The binder covers a largely helical, strongly acidic surface near the C-terminal end of the TATA-box-binding protein of Tetranychus urticae, together with a short stretch near the N-terminus of the chain shown. Aspartates and a glutamate lie there beside tyrosine, leucine and methionine side chains.

Target sequence: MKYLQENCSIANIVTSFTLNNKLSREKIKEKFQFIEYPQRFSGGILKYLDGCLLIFDSGKIIVTGVQNISTAMILIDRFCSRYSDDIKYSTHKIVNITVCSQISGEFDYQKLLHHPGSSYEPELFPGIHLKLDKSKVIYIIFRTGKIIITGLKDLESIPDYCDLFDYEIRMKFI

Starting antibody Fv: VH: EVKLVESGGDLVKPGGSLKLSCAASGFTFSERDMSWVRQTPDKRLEWVATISPDGGGTYYPDSVKGRFTISRDNAKNTLYLQIDSLKSEDTAIYFCARLGLTKAIQYWGQGTSVTVSS VL: DIVMTQSPATLSVTPGDRVSLSCRASQTVGLNLHWYQQKSHESPRLLIKFVDMSNSGIPSRFSGSGSGSDFTLSINSVEPEDVGVYYCQNSNKGRYTFGGGTKLEIK

Computed backbone of the complex, before any changes:
């Protein structure tokens, strides 16, 4: 049977960038005429086909909707270049990585509901939420065998969290 | 990139003591089990210590229990091995190792050489 | 303690050969069996975890099989760069023991 790592793909990377200065909302609107400022959100939203920037006046920018860090770097560099010659990011960190995979073959979804780390609230969401360690990492498992792993903070840990699921659930529990 | 760099290996006399260090980078050190594994001159590998992420759990084989002390400083991203009452049988290359969440050994350092000789 | 026995101690091959390295545990270890490669003057690296799960970045010519107490590492077409010592390791119950190793060399 295939292991989760063999079916893994990165669905989303969320990266936080800190710019070297605050931003002028007037200048942002002038340079990026398609920016949205929703009433229930404290920042601007720039949507592109390959990702999205959440832009805050403080100089914090969240890049999301990308599947690799190089795309995030391209988007932030393009924003900074268009905004002014003087703006640059000084630091960045990955805030969240979301991974999709597939459980191969049949598995006992009902037995998984009874795992001590499982929580299932179908009125709110159709998948099982499963925690296997003390980290913020959560496995979301659907009856189809689709699995989402989220809360990861670094790319190198993806195989390890796939292995943890295969070991603790498939080898030891169901 | 995960990186583990050992230091502190030396030539020492029987009955002496030595403290090994391992500098870790490229991962969240405070969230991982860490181990020491040694390779003796005959190329055999032997596990010698494991420490839990918070430092509260320490584990040793009987061959080194009471003489070896594993410790960690999570603020400095550094793993330690204190080796006391050294014997000639402790002559080995000592590897720092990071365990996976499933406890397989995922990453090995370059090793530091300890020689116990009179 | 679970004793891990590897055979043969040394295996001399020609590039392109298919080879198999044996590992036997003194008790069942279930799926808690891993394989490491150590090339000359290098530290070991993880090849195969949990009997048959390839580690990231490992060439597809390496595969693992077996169950319980009998395990095999296979190399389906040996390359000159595969020279080194191969170790099996049990991780059952947090007490790690290694086999004595199989040295792979080119004729």
């Amino acid at each position: 049977m295939k292991y989760l790592q063999e079916n893994c793909s990165i669905a989303n990377i969320v990266t936080s960038f800190t710019l070297n200065n605050k931003l002028s909302r007037e200048k942002i609107k002038e340079k990026f005429q398609f920016i949205e400022y929703p009433q229930r959100f404290s920042g601007g939203i720039l949507k592109y086909l390959d990702g999205c920037l959440l832009i805050f006046d403080s100089g914090k920018i969240i890049v999301t909707g990308v599947q690799n860090i190089s795309t995030a770097m391209i988007l932030i560099d393009r924003f900074c270049s268009r905004y002014s010659d003087d703006i640059k990011y000084s630091t960045h960190k990955i805030v969240n990585i979301t991974v999709c995979s597939q459980i191969s073959g049949e598995f006992d979804y009902q037995k998984l509901l009874h795992h001590p780390g499982s929580s299932y609230e179908p009125e709110l969401f159709p998948g099982i939420h499963l925690k296997l360690d003390k980290s913020k990492v959560i496995y979301i498992i659907f009856r189809t065998g689709k699995i989402i792993i989220t809360g990861l903070k670094d790319l190198e840990s993806i195989p390890d969290y796939c292995d943890l699921f295969d070991y603790e659930i498939r080898m030891k529990f169901i | 990139e995960v990186k583990l760099v050992e230091s502190g290996g030396d030539l020492v006399k029987p009955g002496g003591s030595l403290k090994l260090s391992c500098a870790a980078s490229g991962f969240t050190f405070s969230e991982r089990d860490m181990s020491w594994v040694r390779q003796t001159p005959d190329k055999r590998l032997e596990w010698v210590a494991t420490i839990s992420p918070d430092g509260g759990g320490t584990y040793y084989p009987d061959s080194v229990k009471g003489r070896f002390t594993i410790s960690r400083d999570n603020a400095k991203n550094t793993l330690y091995l204190q080796i006391d009452s050294l014997k000639s049988e402790d002559t080995a290359i000592y590897f720092c190792a990071r365990l996976g969440l499933t406890k397989a050994i995922q990453y090995w350092g370059q090793g530091t050489s300890v020689t116990v000789s009179s | 303690d679970i004793v891990m026995t590897q055979s043969p101690a040394t295996l001399s091959v020609t590039p392109g050969d298919r080879v198999s390295l044996s590992c036997r545990a003194s008790q069942t270890v279930g799926l808690n069996l891993h394989w490491y490669q150590q090339k000359s003057h290098e530290s070991p690296r993880l090849l195969i975890k949990f009997v048959d799960m390839s580690n990231s970045g490992i060439p597809s010519r390496f595969s693992g099989s077996g169950s319980g107490s009998d395990f095999t590492l296979s190399i389906n077409s040996v390359e000159p760069e595969d020279v080194g010592v191969y170790y099996c390791q049990n991780s059952n119950k947090g007490r790690y023991t290694f086999g004595g190793g199989t040295k792979l060399e080119i004729k």

Every structure and every statement about binding here comes from computational prediction, not measurement. Numbering runs sequentially along each chain and follows no antibody scheme. Binder residues are marked VH or VL, and unmarked residues are the target's.

In the starting design, VH Arg32 forms salt bridges with Glu156 and Asp160, VH Arg98 with Glu156, and VL Lys49 with Asp163. VH Leu101 and VH Thr102 rest against the helix, while the VL loops reach Tyr3, Tyr167 and Met171. Each round is built on and compared with the baseline, the best design up to that point.

Round 1 makes VH G100S in CDR-H3, where the glycine only grazes Asp160. The variant is predicted to bind better and becomes the baseline. The serine touches Asp160 just as lightly, but VL Ser54 gains a backbone hydrogen bond to Gln5, and VH Thr102 leaves Asp163. The local contact does not explain the gain, though serine may restrain the loop.

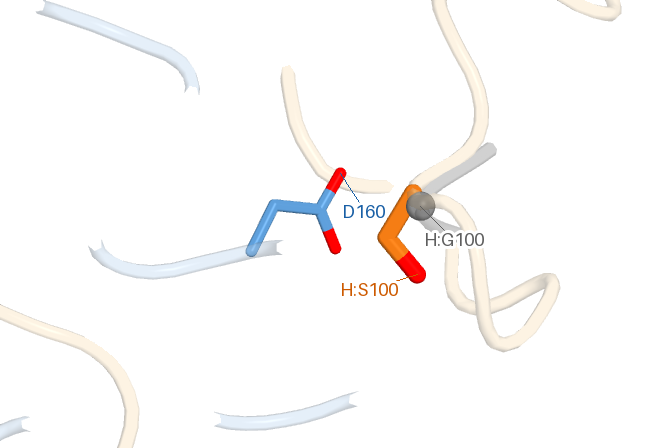
VH G100S beside Asp160, with the old side chain gray, the new one orange and target residues blue. The close-ups each come from a single predicted structure, whose polar contacts are dashed; only those that persist from model to model count as bonds in the text.

Round 2 tries VH R32K + VH L101F. The CDR-H1 arginine pairs with Asp160, and the CDR-H3 leucine lies against Asp160, Tyr161 and Leu164, with a backbone hydrogen bond to Asp160. Predicted affinity falls sharply, and no reliable binding pose emerges. Lysine may not reproduce arginine's pairing geometry, or the ring may crowd the helix.

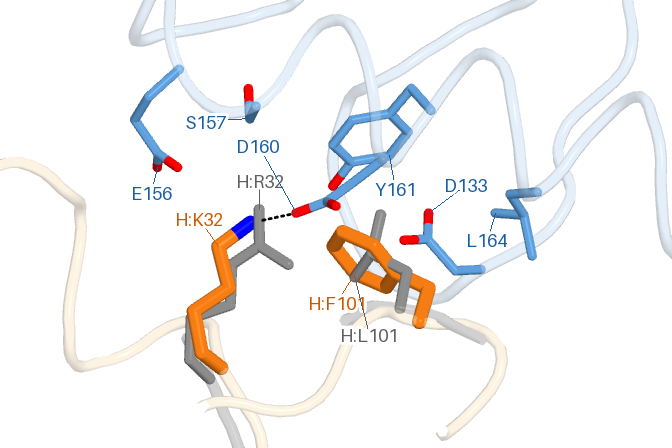
VH R32K + VH L101F near Glu156, Asp160, Tyr161 and Leu164.

Round 3 combines VH R98Y + VL K49Y + VL D52Y. The CDR-H3 arginine bridges to Glu156, the framework lysine bridges to Asp163, and the CDR-L2 aspartate hydrogen-bonds to Tyr3. The predicted effect is strongly negative, leaving the binder's placement uncertain. Removing positive charges that face an acidic helix is a plausible cause.

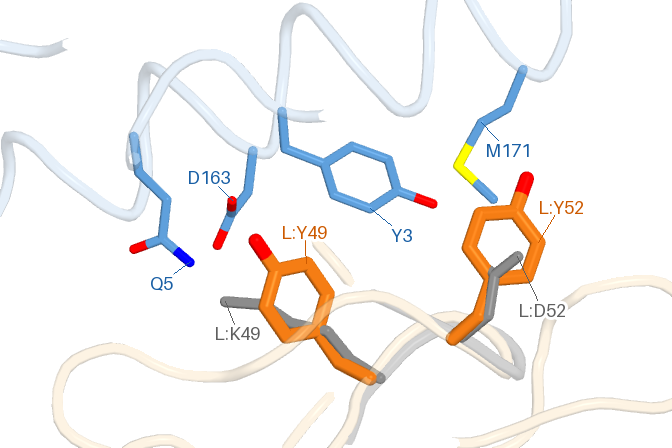
VL K49Y + VL D52Y, laid onto the baseline's pose, near Tyr3 and Asp163.

Round 4 makes VH T102S, at a CDR-H3 threonine resting on Leu164 and Tyr167. The variant is predicted to bind far worse and cannot be placed with confidence. Serine keeps the hydroxyl but lacks the methyl group, which suggests that this patch needs the branched shape or its nonpolar surface.

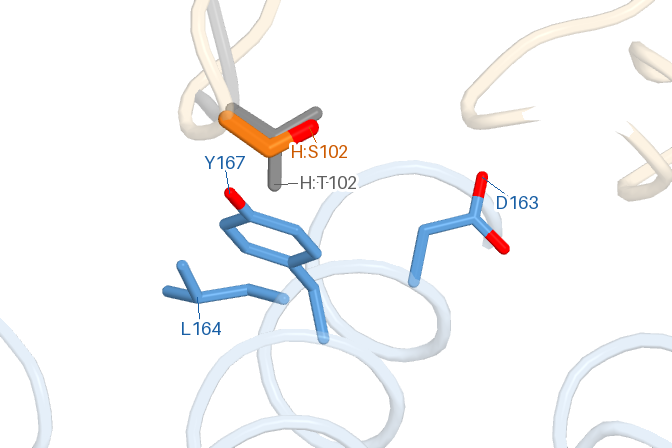
VH T102S beside Asp163, Leu164 and Tyr167.

Round 5 tests VH S100H, replacing the serine that brushes Asp160. Predicted affinity falls. There is no dependable pose to inspect, but a ring may be too bulky this close to the helix.

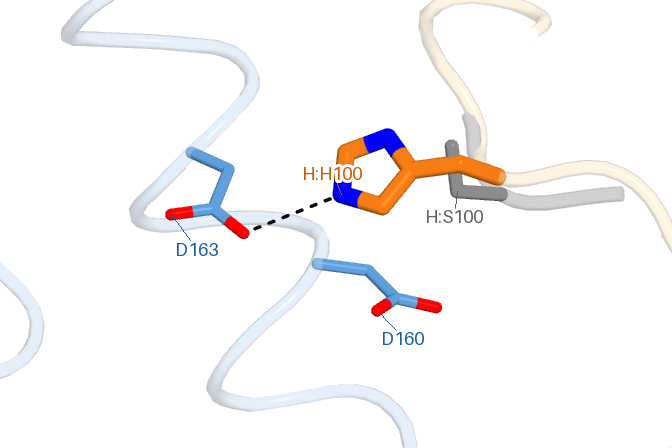
VH S100H near Asp160 and Asp163.

Round 6 brings VH Y107N + VL L31V + VL F50Y. The CDR-H3 tyrosine skims Glu156, the CDR-L1 leucine contacts Met171, and the CDR-L2 phenylalanine lies against Tyr167. Together the replacements are predicted to destabilize the complex greatly, and its geometry is unresolved. A shorter side chain at Met171 or an added hydroxyl at Tyr167 could spoil the packing, but neither is tested alone.

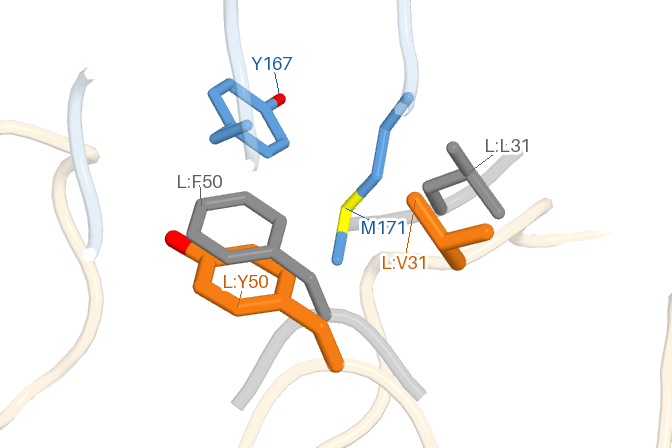
VL L31V + VL F50Y beside Tyr167 and Met171.

Round 7 tries VH G26F + VL N32Y, where the CDR-H1 glycine lightly touches Glu156 and the CDR-L1 asparagine just reaches Tyr167. The predicted effect is negative. VL Tyr32 packs against Tyr167 and hydrogen-bonds to it, while VH Phe26 finds no lasting contact. The added contacts do not account for the decline; losing the glycine might strain CDR-H1.

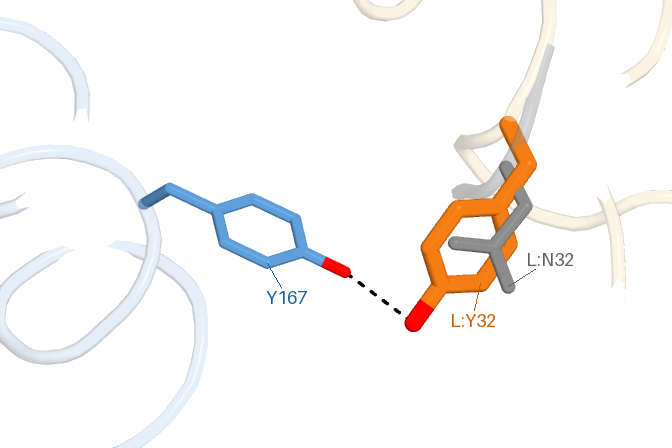
VL N32Y beside Tyr167.

Round 8 combines VH T28V + VH R98S + VL S56N. The CDR-H1 threonine hydrogen-bonds to Asp154, the arginine pairs with Glu156, and the CDR-L2 serine touches Pro159. Predicted affinity drops steeply, with no trustworthy pose. As in round 3, the missing VH Arg98 salt bridge is a suspect, although the other replacements may contribute.

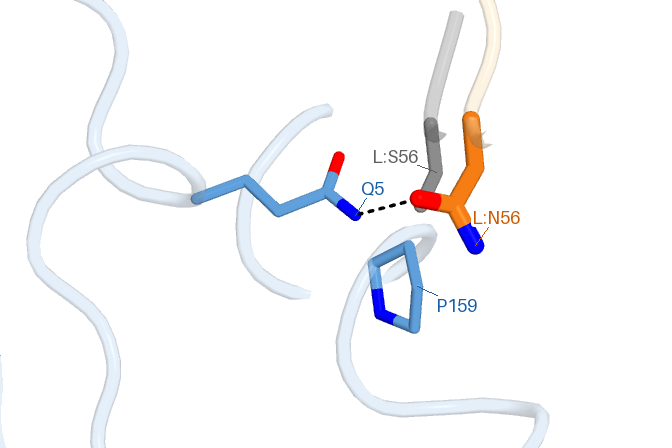
VL S56N near Gln5 and Pro159.

Round 9 makes VL D52R, reversing the charge of the aspartate that hydrogen-bonds to Tyr3. This design is predicted to bind worse. The arginine still bonds to Tyr3, now through a backbone group. Aspartate probably fits the local geometry better, so an acidic target need not reward positive charge everywhere.

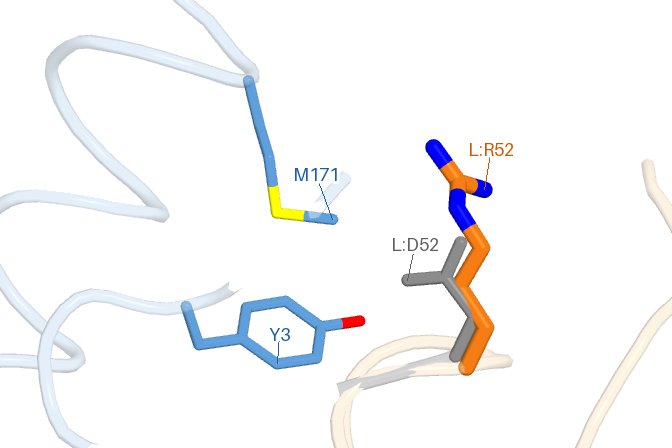
VL D52R near Tyr3 and Met171.

Round 10 introduces VH T28I + VH G57E + VL G30R. The threonine hydrogen-bonds to Asp154, while the glycines, in CDR-H2 and CDR-L1, have no consistent target contact. Predicted affinity rises, and all three replacements join VH G100S in the baseline. VH Ile28 packs against Lys153 and Asp154 and makes a backbone hydrogen bond to Asp154; the other two new residues find no steady partner. VH Phe27 now meets Glu156 and VL Asn32 hydrogen-bonds to Tyr167, while VL Ser56 leaves Pro159. Closer CDR-H1 packing is a reasonable explanation, though its share is not isolated.

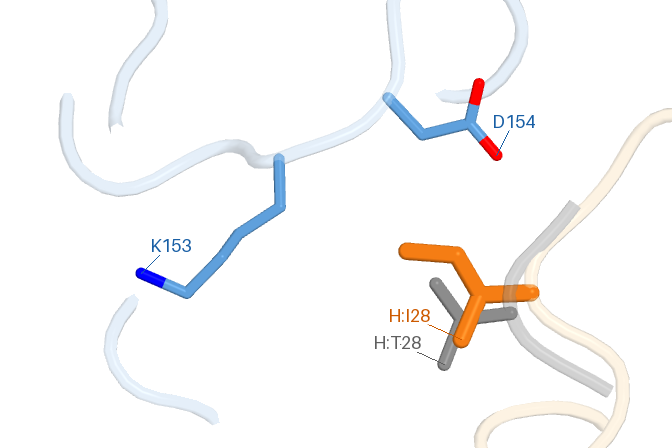
VH T28I beside Lys153 and Asp154.

Round 11 tries VH F27E + VH I28L + VL K49Y. The phenylalanine rests on Glu156, the isoleucine on Lys153 and Asp154, and the lysine pairs with Asp163. The predicted effect is large and negative, and the pose shifts. VH Glu27 sits near the like-charged Asp154, VH Leu28 contacts Asp154, Glu156 and Ser157, and VL Tyr49 offers Asp163 packing and a hydrogen bond. VL Met53 reaches Lys2, but VH Arg32 and VH Arg98 lose their bridges to Glu156, and VH Leu101 its backbone bond to Asp160. Repulsion and weaker charge pairing probably combine to displace the binder.

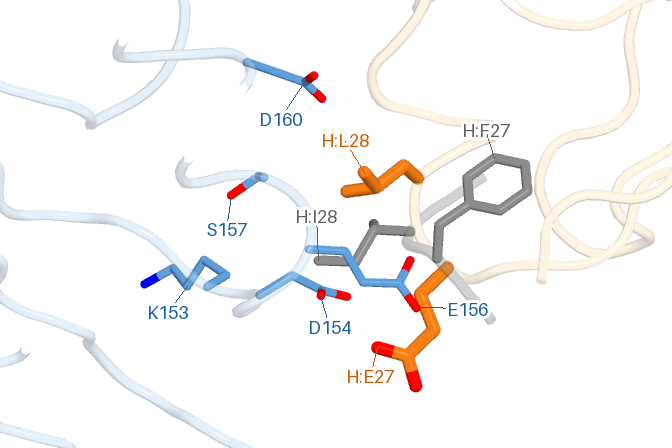
VH F27E + VH I28L near Lys153, Asp154, Glu156 and Ser157.

Round 12 makes VL M53K + VL S56L in CDR-L2. The methionine lies against Tyr3, and the serine has no regular partner. The pair is predicted to stabilize the complex and is carried forward. VL Lys53 keeps the Tyr3 contact, packs against Asp163, and forms salt bridges with Asp163 and Asp166, whereas VL Leu56 has no steady contact. Lysine plausibly preserves methionine's long nonpolar stem while adding a well-placed charge, though the leucine may also matter.

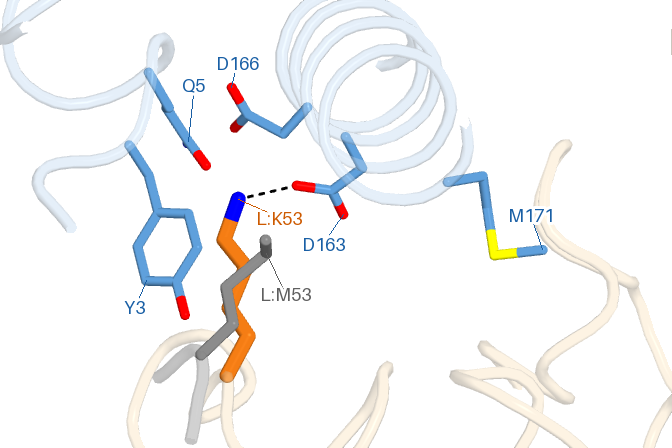
VL M53K among Tyr3, Asp163 and Asp166.

Round 13 tests VH R32T + VH L101Y, changing the arginine paired with Asp160 and the leucine seated on Asp160, Tyr161 and Leu164. The variant is predicted to bind much worse, and no convincing pose is found. This echoes round 2, and again the loss of arginine cannot be separated from the added ring.

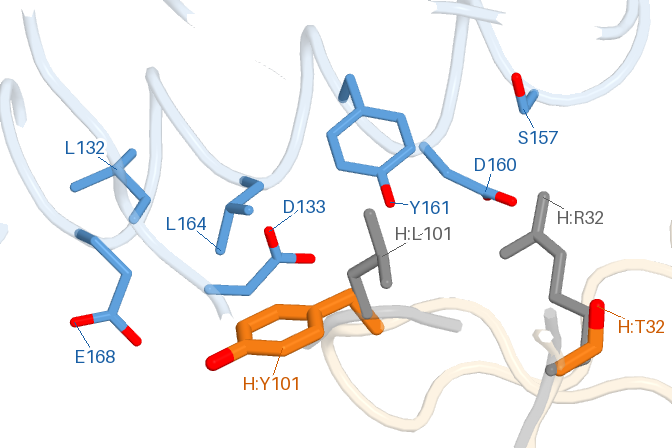
VH R32T + VH L101Y near Asp133, Asp160, Tyr161 and Leu164.

Round 14 combines VH S100E + VH L101P + VL L31D. The serine grazes Asp160, VH Leu101 holds its seat on the helix, and VL Leu31 contacts Arg170 and Met171. Predicted affinity falls a long way. VH Glu100 presses against the like-charged Asp160. VH Pro101, which has no backbone NH, loses the hydrogen bond to Asp160 and also the Leu164 contact, while VL Asp31 only brushes Lys172. VH Thr102 leaves Tyr167, VL Asp52 leaves Tyr3, and VL Arg30 moves from Met171, which it touches in this baseline, to Lys172. These disruptions apparently outweigh a new bridge from VH Arg32 to Asp154.

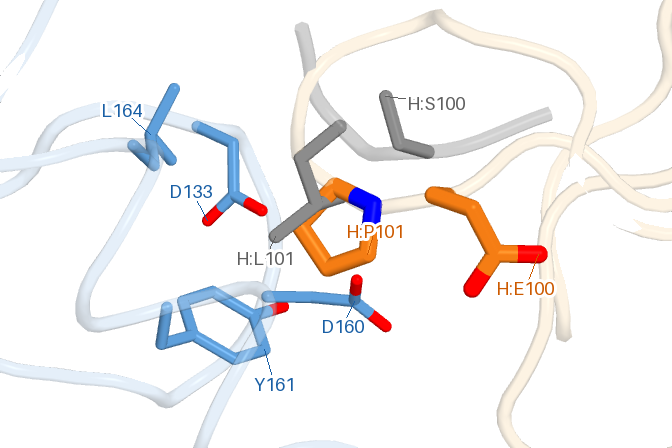
VH S100E + VH L101P beside Asp160, Tyr161 and Leu164.

Round 15 makes VH E57S + VH L101I. The glutamate has no stable contact, and the leucine has its usual packing and backbone bond. The predicted effect is strongly negative. VH Ile101 still touches Asp160, Tyr161 and Leu164, but the backbone bond is gone. VH Thr102 trades Tyr167 for Asp163 and VH Ile28 stops packing against Asp154, although VH Gln106 gains a hydrogen bond to Asp160. Branching next to the backbone may reseat the loop, but an indirect effect of VH E57S remains possible.

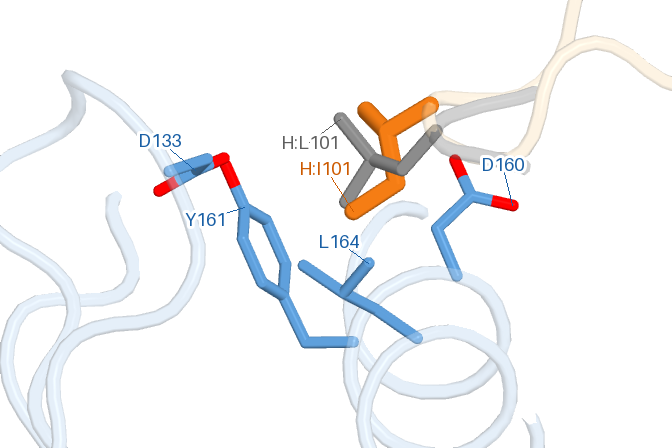
VH L101I beside Asp160, Tyr161 and Leu164.

Round 16 tries VH S100Y + VH Q106Y + VL D52M. Both CDR-H3 residues touch Asp160 lightly, and the aspartate now pairs with Arg170 as well as bonding to Tyr3. The set is predicted to destabilize the complex severely, with no reliable arrangement of the partners. Crowding around Asp160 and the loss of the aspartate's polar contacts are both credible causes.

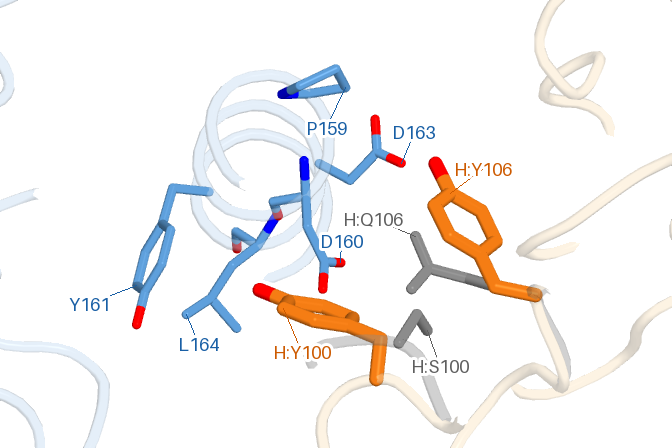
VH S100Y + VH Q106Y, laid onto the baseline's pose, near Pro159, Asp160 and Asp163.

Round 17 brings VH T102V + VH I105F + VL N32D. The threonine rests on Leu164 and Tyr167, the CDR-H3 isoleucine has no persistent contact, and the asparagine hydrogen-bonds to Tyr167. The variant is predicted to bind better, and all three replacements are kept. VH Val102 lies against Asp163 and Tyr167, VL Asp32 both bonds to and packs against Tyr167, and VL Phe50 gains Asp166. VH Phe105 has no steady partner. Tighter packing around Tyr167 may explain the shared gain. Taken with round 4, this suggests that VH position 102 needs branching more than a hydroxyl.

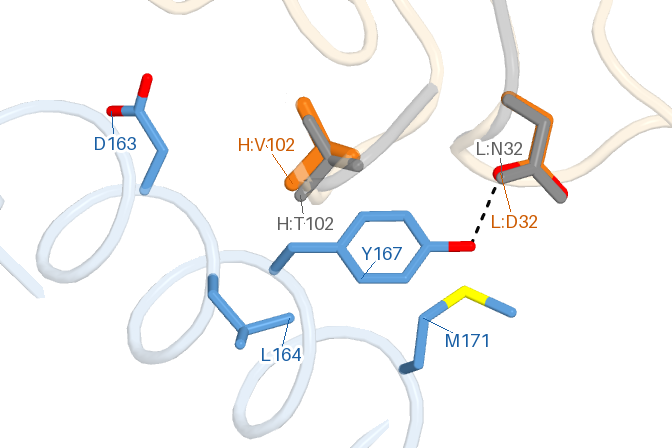
VH T102V + VL N32D near Asp163, Leu164 and Tyr167.

This last design is the best overall. It carries VH T28I + G57E + G100S + T102V + I105F and VL G30R + N32D + M53K + S56L. Its interface is modelled with confidence, and it is predicted to bind far better than the starting Fv.

Final sequence: VH: EVKLVESGGDLVKPGGSLKLSCAASGFIFSERDMSWVRQTPDKRLEWVATISPDGGETYYPDSVKGRFTISRDNAKNTLYLQIDSLKSEDTAIYFCARLSLVKAFQYWGQGTSVTVSS VL: DIVMTQSPATLSVTPGDRVSLSCRASQTVRLDLHWYQQKSHESPRLLIKFVDKSNLGIPSRFSGSGSGSDFTLSINSVEPEDVGVYYCQNSNKGRYTFGGGTKLEIK

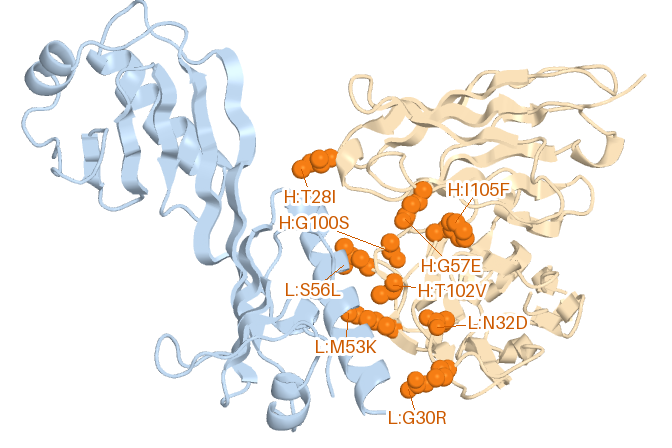
The whole final complex, with the target pale blue, the binder pale orange and side chains that differ from the start as orange spheres.

For this target, the predictions favor positive side chains placed along the acidic helix: arginine at VH 32 for Glu156 and Asp160, arginine at VH 98 for Glu156, lysine at VL 49 for Asp163, and lysine at VL 53 for Asp163 and Asp166. In CDR-H3 they favor a small serine at VH 100, leucine at VH 101 with its backbone bond to Asp160 intact, and a compact branched residue, valine or threonine, at VH 102.

Around that core, the best model uses nonpolar packing from VH Phe27 and VH Ile28 at Lys153, Asp154 and Glu156, and from VL Leu31 and VL Phe50 around Tyr167. Polar contacts complete it: VL Asp32 with Tyr167, VL Asp52 with Tyr3 and Arg170, and VL Arg30 with the backbone of Met171 and Ile174.

Single replacements argue most directly against histidine at VH 100, serine at VH 102 and arginine at VL 52. Less certainly, because the evidence comes from combined replacements, the predictions also disfavor removing the salt-bridging residues, exchanging VH Leu101 even for isoleucine, and placing acidic side chains next to Asp154 or Asp160.